# Designing a nanobody against a DUF4878 domain-containing protein from Colwelliaceae

Target sequence: MMIPLVRNMGLLLILSMLYLTTSCTEEVSGASEAEVTIAFFDAIYNQKNINTALSLSSVSFKKDIIKYKTLNNFARRGLNLSFDSVTIDTQRLATTVIDAANIQVTMTVLLTGKRNERIYKEVRKIQLVKKENTWLVNKLLKI

Starting nanobody, numbered sequentially: EVQLVESGGGLVQAGGSLRLSCVASGITLSTFGVAWYRQPPGNERDWVATIYTRLPTYADSVKGRFTVSRDNAKNTLYLQMNSLEPEDTATYYCWDQRRGIWGQGTLVTVSS

The predicted pose of the binder on its target:
Amino acid sequence: MMIPLVRNMGLLLILSMLYLTTSCTEEVSGASEAEVTIAFFDAIYNQKNINTALSLSSVSFKKDIIKYKTLNNFARRGLNLSFDSVTIDTQRLATTVIDAANIQVTMTVLLTGKRNERIYKEVRKIQLVKKENTWLVNKLLKI
Amino acid sequence: EVQLVESGGGLVQAGGSLRLSCVASGITLSTFGVAWYRQPPGNERDWVATIYTRLPTYADSVKGRFTVSRDNAKNTLYLQMNSLEPEDTATYYCWDQRRGIWGQGTLVTVSS
Repeated sequence: MMIPLVRNMGLLLILSMLYLTTSCTEEVSGASEAEVTIAFFDAIYNQKNINTALSLSSVSFKKDIIKYKTLNNFARRGLNLSFDSVTIDTQRLATTVIDAANIQVTMTVLLTGKRNERIYKEVRKIQLVKKENTWLVNKLLKI
Repeated sequence: EVQLVESGGGLVQAGGSLRLSCVASGITLSTFGVAWYRQPPGNERDWVATIYTRLPTYADSVKGRFTVSRDNAKNTLYLQMNSLEPEDTATYYCWDQRRGIWGQGTLVTVSS
């Protein structure tokens, strides 16, 4: 009698641990659109890590980035901006709700970079999409 | 005075663990990116991990082994380093992206 009860309580604890793990994963995936935008440009210009930038991108946008072959090519040709490092500021311009499961946000991104002891400021616009409680960079928009 | 102070470095055997701390004073740690970088002996400074408000990002070489976190009540950035390898030997620096300030660094030595 006692052994079966202890075994059943052990199974309940394992299930609770699985739910807690899922909750932690969901909490990480619930990052804001501003965070994702900052992380995306940070990955390109400061971290210089293409895999991090890809992980923050939608499936369609990953395909666009990969066509440039290298992170440096994407920065220079896709974003038309080359800095050693940048400071990133963001502002939401618009939110478009297509339906309950499909939300789009347009973000303005101010990139402040330093090159040859001079400060340069550049503005970019991007669209993010929310899929299953996760914001992803979806495309570059025209200024 | 504004400063970032790292601690928790030391000598550890391969496979071991360390927890680094970076305490900010004179400012509140930025919610727009606080990071760990490391400089191996004789090499350039490399990115390790960044955390924004809640979103962590990691360099490929440390993903799955290192965990970055922050405690806003203590104004402290953490780096939990597990399964340490000799290649992790470096001085580890804290960086506040918004203000562009660095800490003084803490040395981690991983012996084989």

Every structure and binding effect described here is a computational prediction, not a measurement.

## Step 1

Problem: What follows from replacing the binder's Phe32 to Leu and Val34 to Ala (CDR1), with Arg99 to Ser (CDR3)?

Solution: The modelled interface improves, making this the current lead. Phe32 rested against target Ile38, which Leu32 only grazes. Positions 34 and 99 make no lasting contact, and binder Arg54 loses a hydrogen bond, so the contacts leave the gain unexplained.

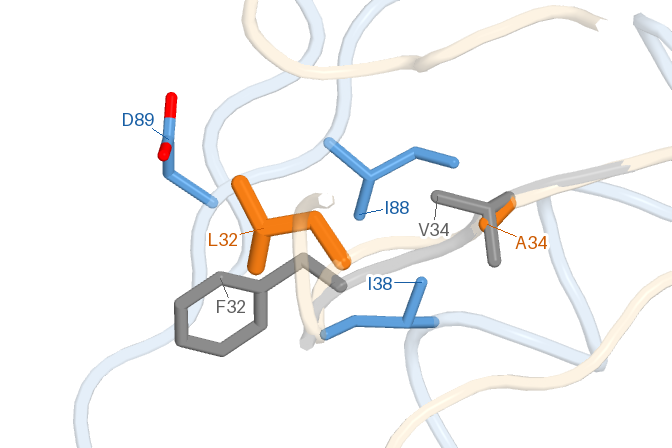
Phe32 to Leu and Val34 to Ala (old side chains gray, new orange), with target Ile38, Ile88 and Asp89 in blue. Dashes in these pictures mark polar contacts in a single prediction; the text counts only contacts that most of the models share.

## Step 2

Problem: How do Thr50 to Leu and Ala59 to His, both in CDR2, fare?

Solution: They are expected to hurt badly, and no reliable binding pose emerges. Ala59 only brushed target Asn49, but Thr50 hydrogen-bonded to target Gln47, which leucine's side chain cannot do.

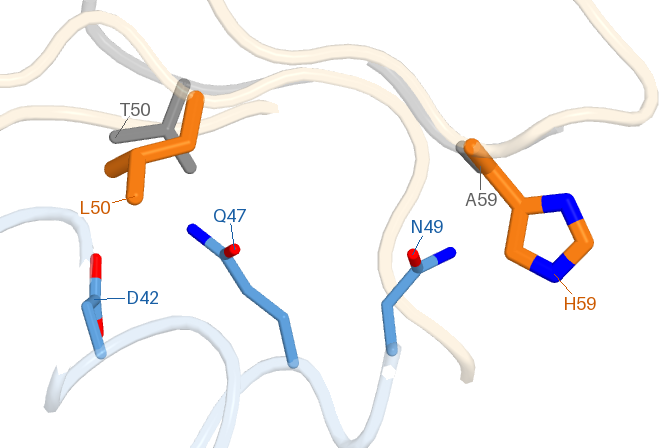
Thr50 to Leu and Ala59 to His, overlaid on the earlier pose near target Gln47 and Asn49.

## Step 3

Problem: What about Tyr52 to Trp with Leu55 to Met, in CDR2?

Solution: The modelled interface deteriorates sharply, leaving the pose uncertain. Leu55 lay against target Ala31, Glu35 and Val36, while Tyr52 hydrogen-bonded to target Asp42 and Gln47. Tryptophan, bulkier and lacking a hydroxyl, may fit poorly.

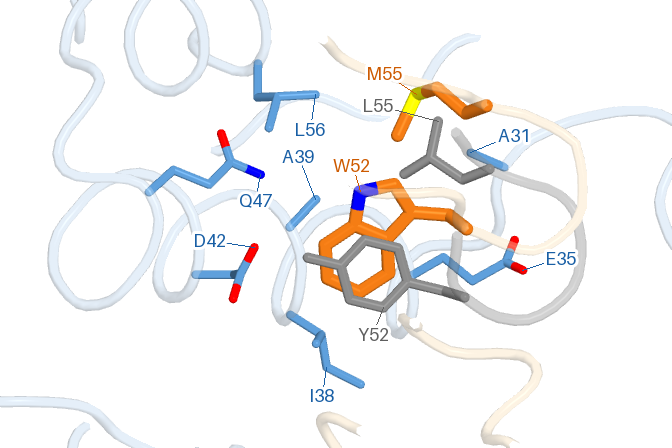
Tyr52 to Trp and Leu55 to Met, with target Ala31, Glu35, Asp42 and Gln47.

## Step 4

Problem: What happens with Leu32 to Arg, Thr50 to Phe and, in CDR3, Gln97 to Tyr?

Solution: They are predicted to destabilize the complex greatly, with no dependable pose. Leu32 and Gln97 touched the target only lightly, so losing Thr50's bond to target Gln47 is a plausible but unproven cause.

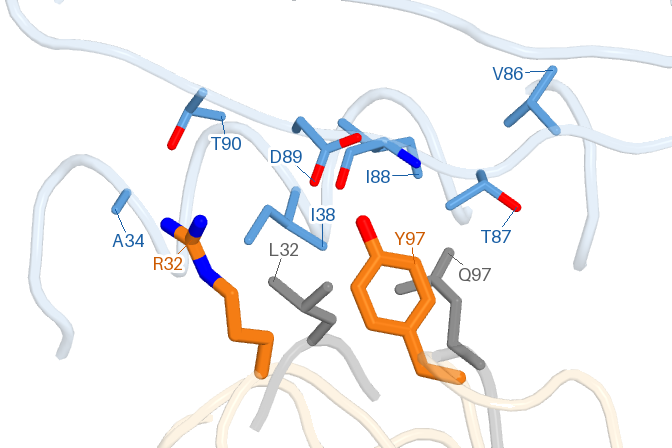
Gln97 to Tyr and Leu32 to Arg, overlaid on the earlier pose near target Ile38, Thr87 and Ile88.

## Step 5

Problem: What does Tyr52 to Asn do alone?

Solution: It is expected to hurt severely, and the binder cannot be placed with confidence. Asparagine is polar but probably too short to reach target Asp42 and Gln47 while covering Ile38 and Ala39, as tyrosine did.

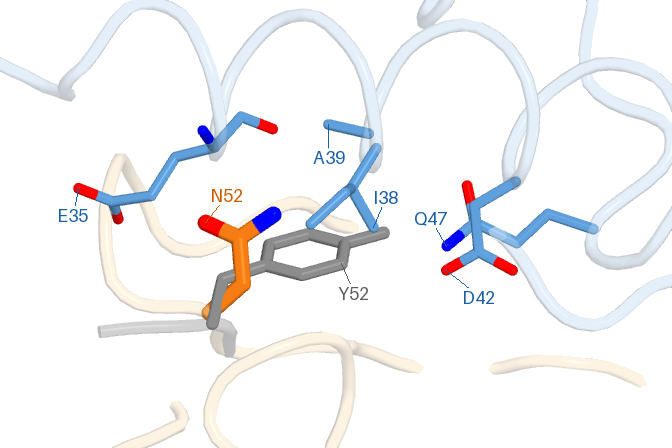
Tyr52 to Asn, overlaid on the earlier pose near target Ile38, Asp42 and Gln47.

## Step 6

Problem: How does Arg54 to Val, in CDR2, fare?

Solution: This replacement is predicted to stabilize the complex and joins the current lead. The side chain switches from target Val28 to Ala31, and its backbone still bonds to target Glu35. A compact side chain may suit this target loop, even though binder Thr53 and Leu55 each lose a Glu35 interaction.

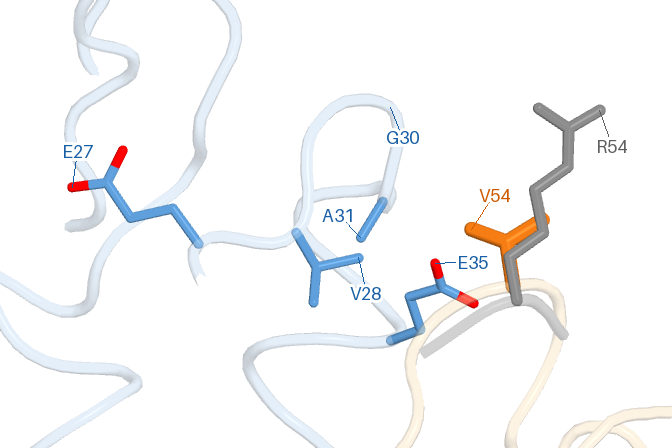
Arg54 to Val, with target Val28, Ala31 and Glu35.

## Step 7

Problem: What follows from neighboring Leu55 to Ile?

Solution: The modelled interface deteriorates. Isoleucine keeps target Ala31, Glu35 and Val36 but loses target Leu56. Hydrogen bonds to target Glu35 and, from binder Thr57, to Gln47 appear, so the contacts give no clear explanation.

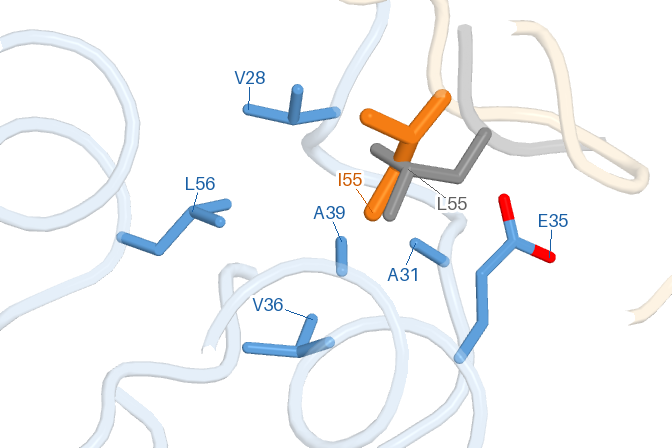
Leu55 to Ile, with target Ala31, Glu35, Val36 and Leu56.

## Step 8

Problem: What does Thr50 to Asn do alone?

Solution: It is predicted to destabilize the complex strongly, leaving no trustworthy pose. Asparagine can hydrogen-bond too, which suggests that threonine's size and hydroxyl placement matter beside target Gln47.

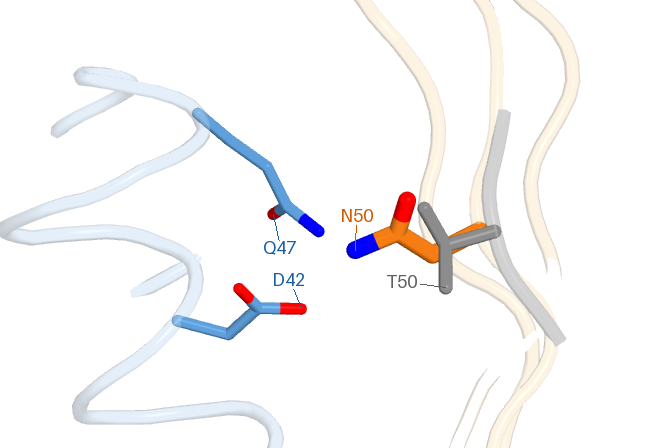
Thr50 to Asn, overlaid on the earlier pose near target Asp42 and Gln47.

## Step 9

Problem: What about Pro56 to Ile with Thr57 to Leu, in CDR2?

Solution: The pair is expected to help and enters the current lead. Position 56 still has no stable contact, and Leu57 merely skims target Thr52, where Thr57 packed. Elsewhere, binder Leu32 settles against target Ile38, and framework Tyr37 meets target Asn46 and bonds to its backbone, while binder Tyr52 and Leu55 lose some packing. The loop may have readjusted, but neither replacement can be credited alone.

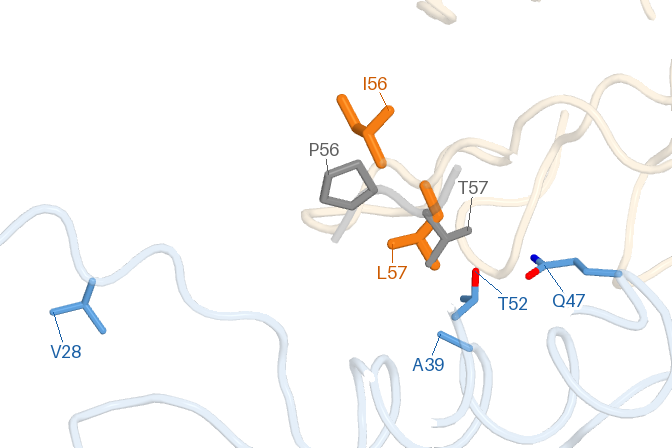
Thr57 to Leu and Pro56 to Ile, with target Ala39 and Thr52.

## Step 10

Problem: How do Leu57 to Val and, in CDR3, Gly100 to Lys fare?

Solution: They are expected to hurt. Val57 packs against target Thr52 and Lys100 against target Thr87, but the binder shifts, and its Tyr37 and Trp95 leave target Asn46. That loss may outweigh the new contacts.

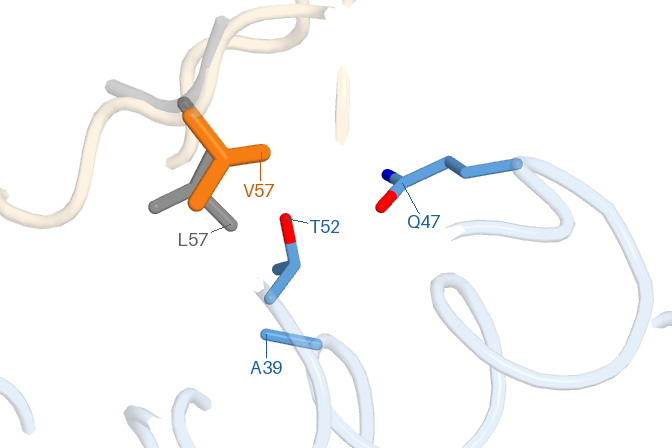
Leu57 to Val, with target Ala39, Gln47 and Thr52.

## Step 11

Problem: What happens with Leu32 to Met, Tyr52 to Arg and Gly100 to Ser?

Solution: The modelled interface deteriorates. Met32 adds contact with target Glu35, and Ser100 stays peripheral. Arg52 forms a salt bridge with target Asp42 but lacks tyrosine's bond to Gln47. Binder Thr53 and Gln97 also lose hydrogen bonds, and the charge pairing apparently cannot compensate.

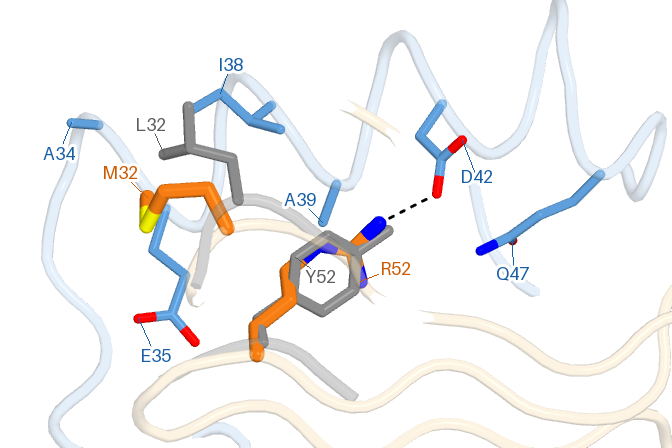
Tyr52 to Arg and Leu32 to Met, with target Glu35, Ile38, Asp42 and Gln47.

## Step 12

Problem: What follows from Tyr52 to Pro with Gly100 to Arg?

Solution: A large destabilization is predicted, with no settled pose. Gly100 only grazed target Thr87. The likelier cause is proline, which cannot supply tyrosine's bonds to target Asp42 and Gln47.

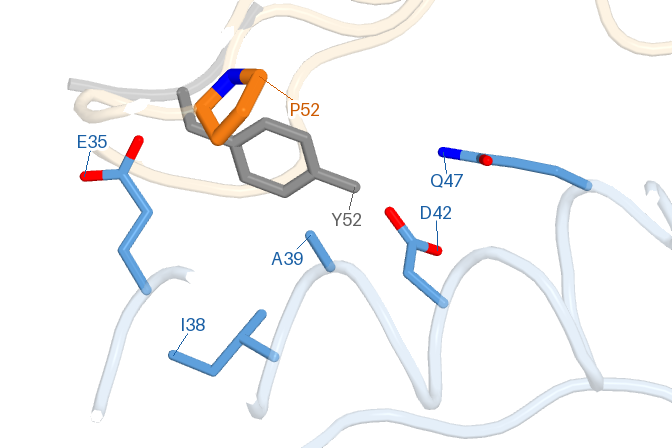
Tyr52 to Pro, overlaid on the earlier pose near target Asp42 and Gln47.

## Step 13

Problem: What about Leu32 to Tyr with Val54 to Thr?

Solution: Predicted binding is essentially unchanged, so the current lead stays. Tyr32 covers target Ile38 as leucine did. Thr54 trades packing against target Gly30 and Ala31 for another hydrogen bond to Glu35, possibly an even exchange.

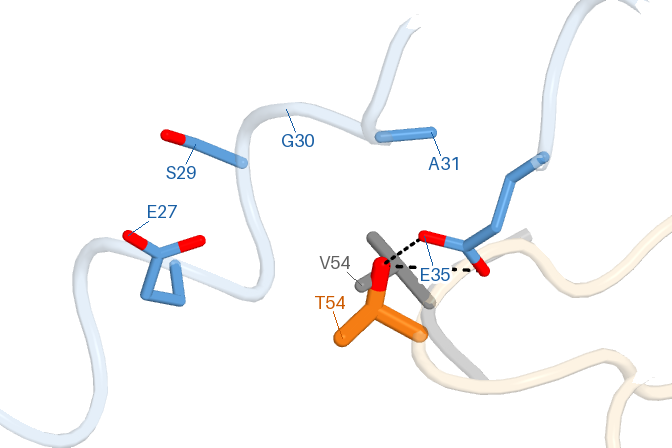
Val54 to Thr, with target Gly30, Ala31 and Glu35.

## Step 14

Problem: How do Tyr52 to Ser and, in CDR3, Arg98 to His fare?

Solution: They are expected to hurt greatly, and the pose becomes unreliable. Arg98 only brushed target Thr87. Serine keeps a hydroxyl but probably cannot carry it as far as target Asp42 and Gln47.

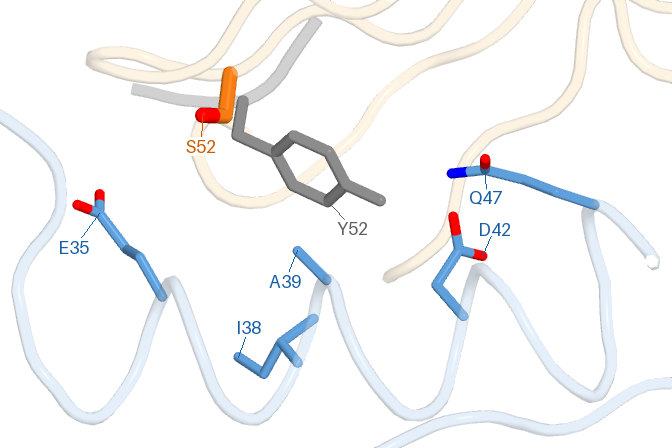
Tyr52 to Ser, with target Ala39, Asp42 and Gln47.

## Step 15

Problem: What does Leu55 to Ile do in the current lead?

Solution: The modelled interface holds about level, and the replacement is not kept. Isoleucine preserves contacts with target Ala31 and Glu35 and adds Val36. Unlike in step 7, there is no packing against target Leu56 to lose, which may explain the difference.

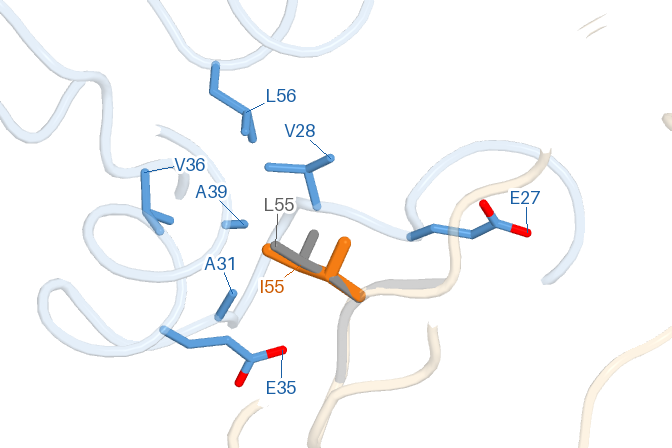
Leu55 to Ile, with target Ala31, Glu35 and Val36.

## What this target wants

The best design comes from step 9 and carries Leu32, Ala34, Val54, Ile56, Leu57 and Ser99. Its interface is confidently modelled and predicted to be far better than the starting one.

Final sequence: EVQLVESGGGLVQAGGSLRLSCVASGITLSTLGAAWYRQPPGNERDWVATIYTVLILYADSVKGRFTVSRDNAKNTLYLQMNSLEPEDTATYYCWDQRSGIWGQGTLVTVSS

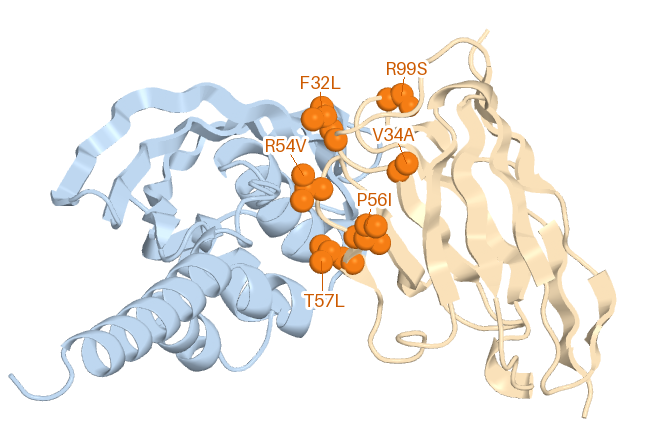
The final complex, with the target pale blue, the binder pale orange and replaced side chains as orange spheres.

Above all, the predictions favor keeping binder Thr50 and Tyr52: a small hydroxyl side chain for target Gln47, and a ring that carries its hydroxyl to target Asp42 and Gln47. Every variant altering either fares worse, including single replacements.

They also favor backbone hydrogen bonds from binder positions 53 to 55 to target Glu35, with a compact side chain at 54 and an aliphatic one at 55. Binder position 32 appears to accept leucine or tyrosine against target Ile38.

Around this core, binder Tyr37 and Trp95 hold target Asn46, while binder Trp47, Asp60 and Gln97 engage target Asn49, Asn51 and Ile88 respectively. The predictions argue against giving up the Asn46 contacts for peripheral packing, or Tyr52's hydrogen bonds for a salt bridge.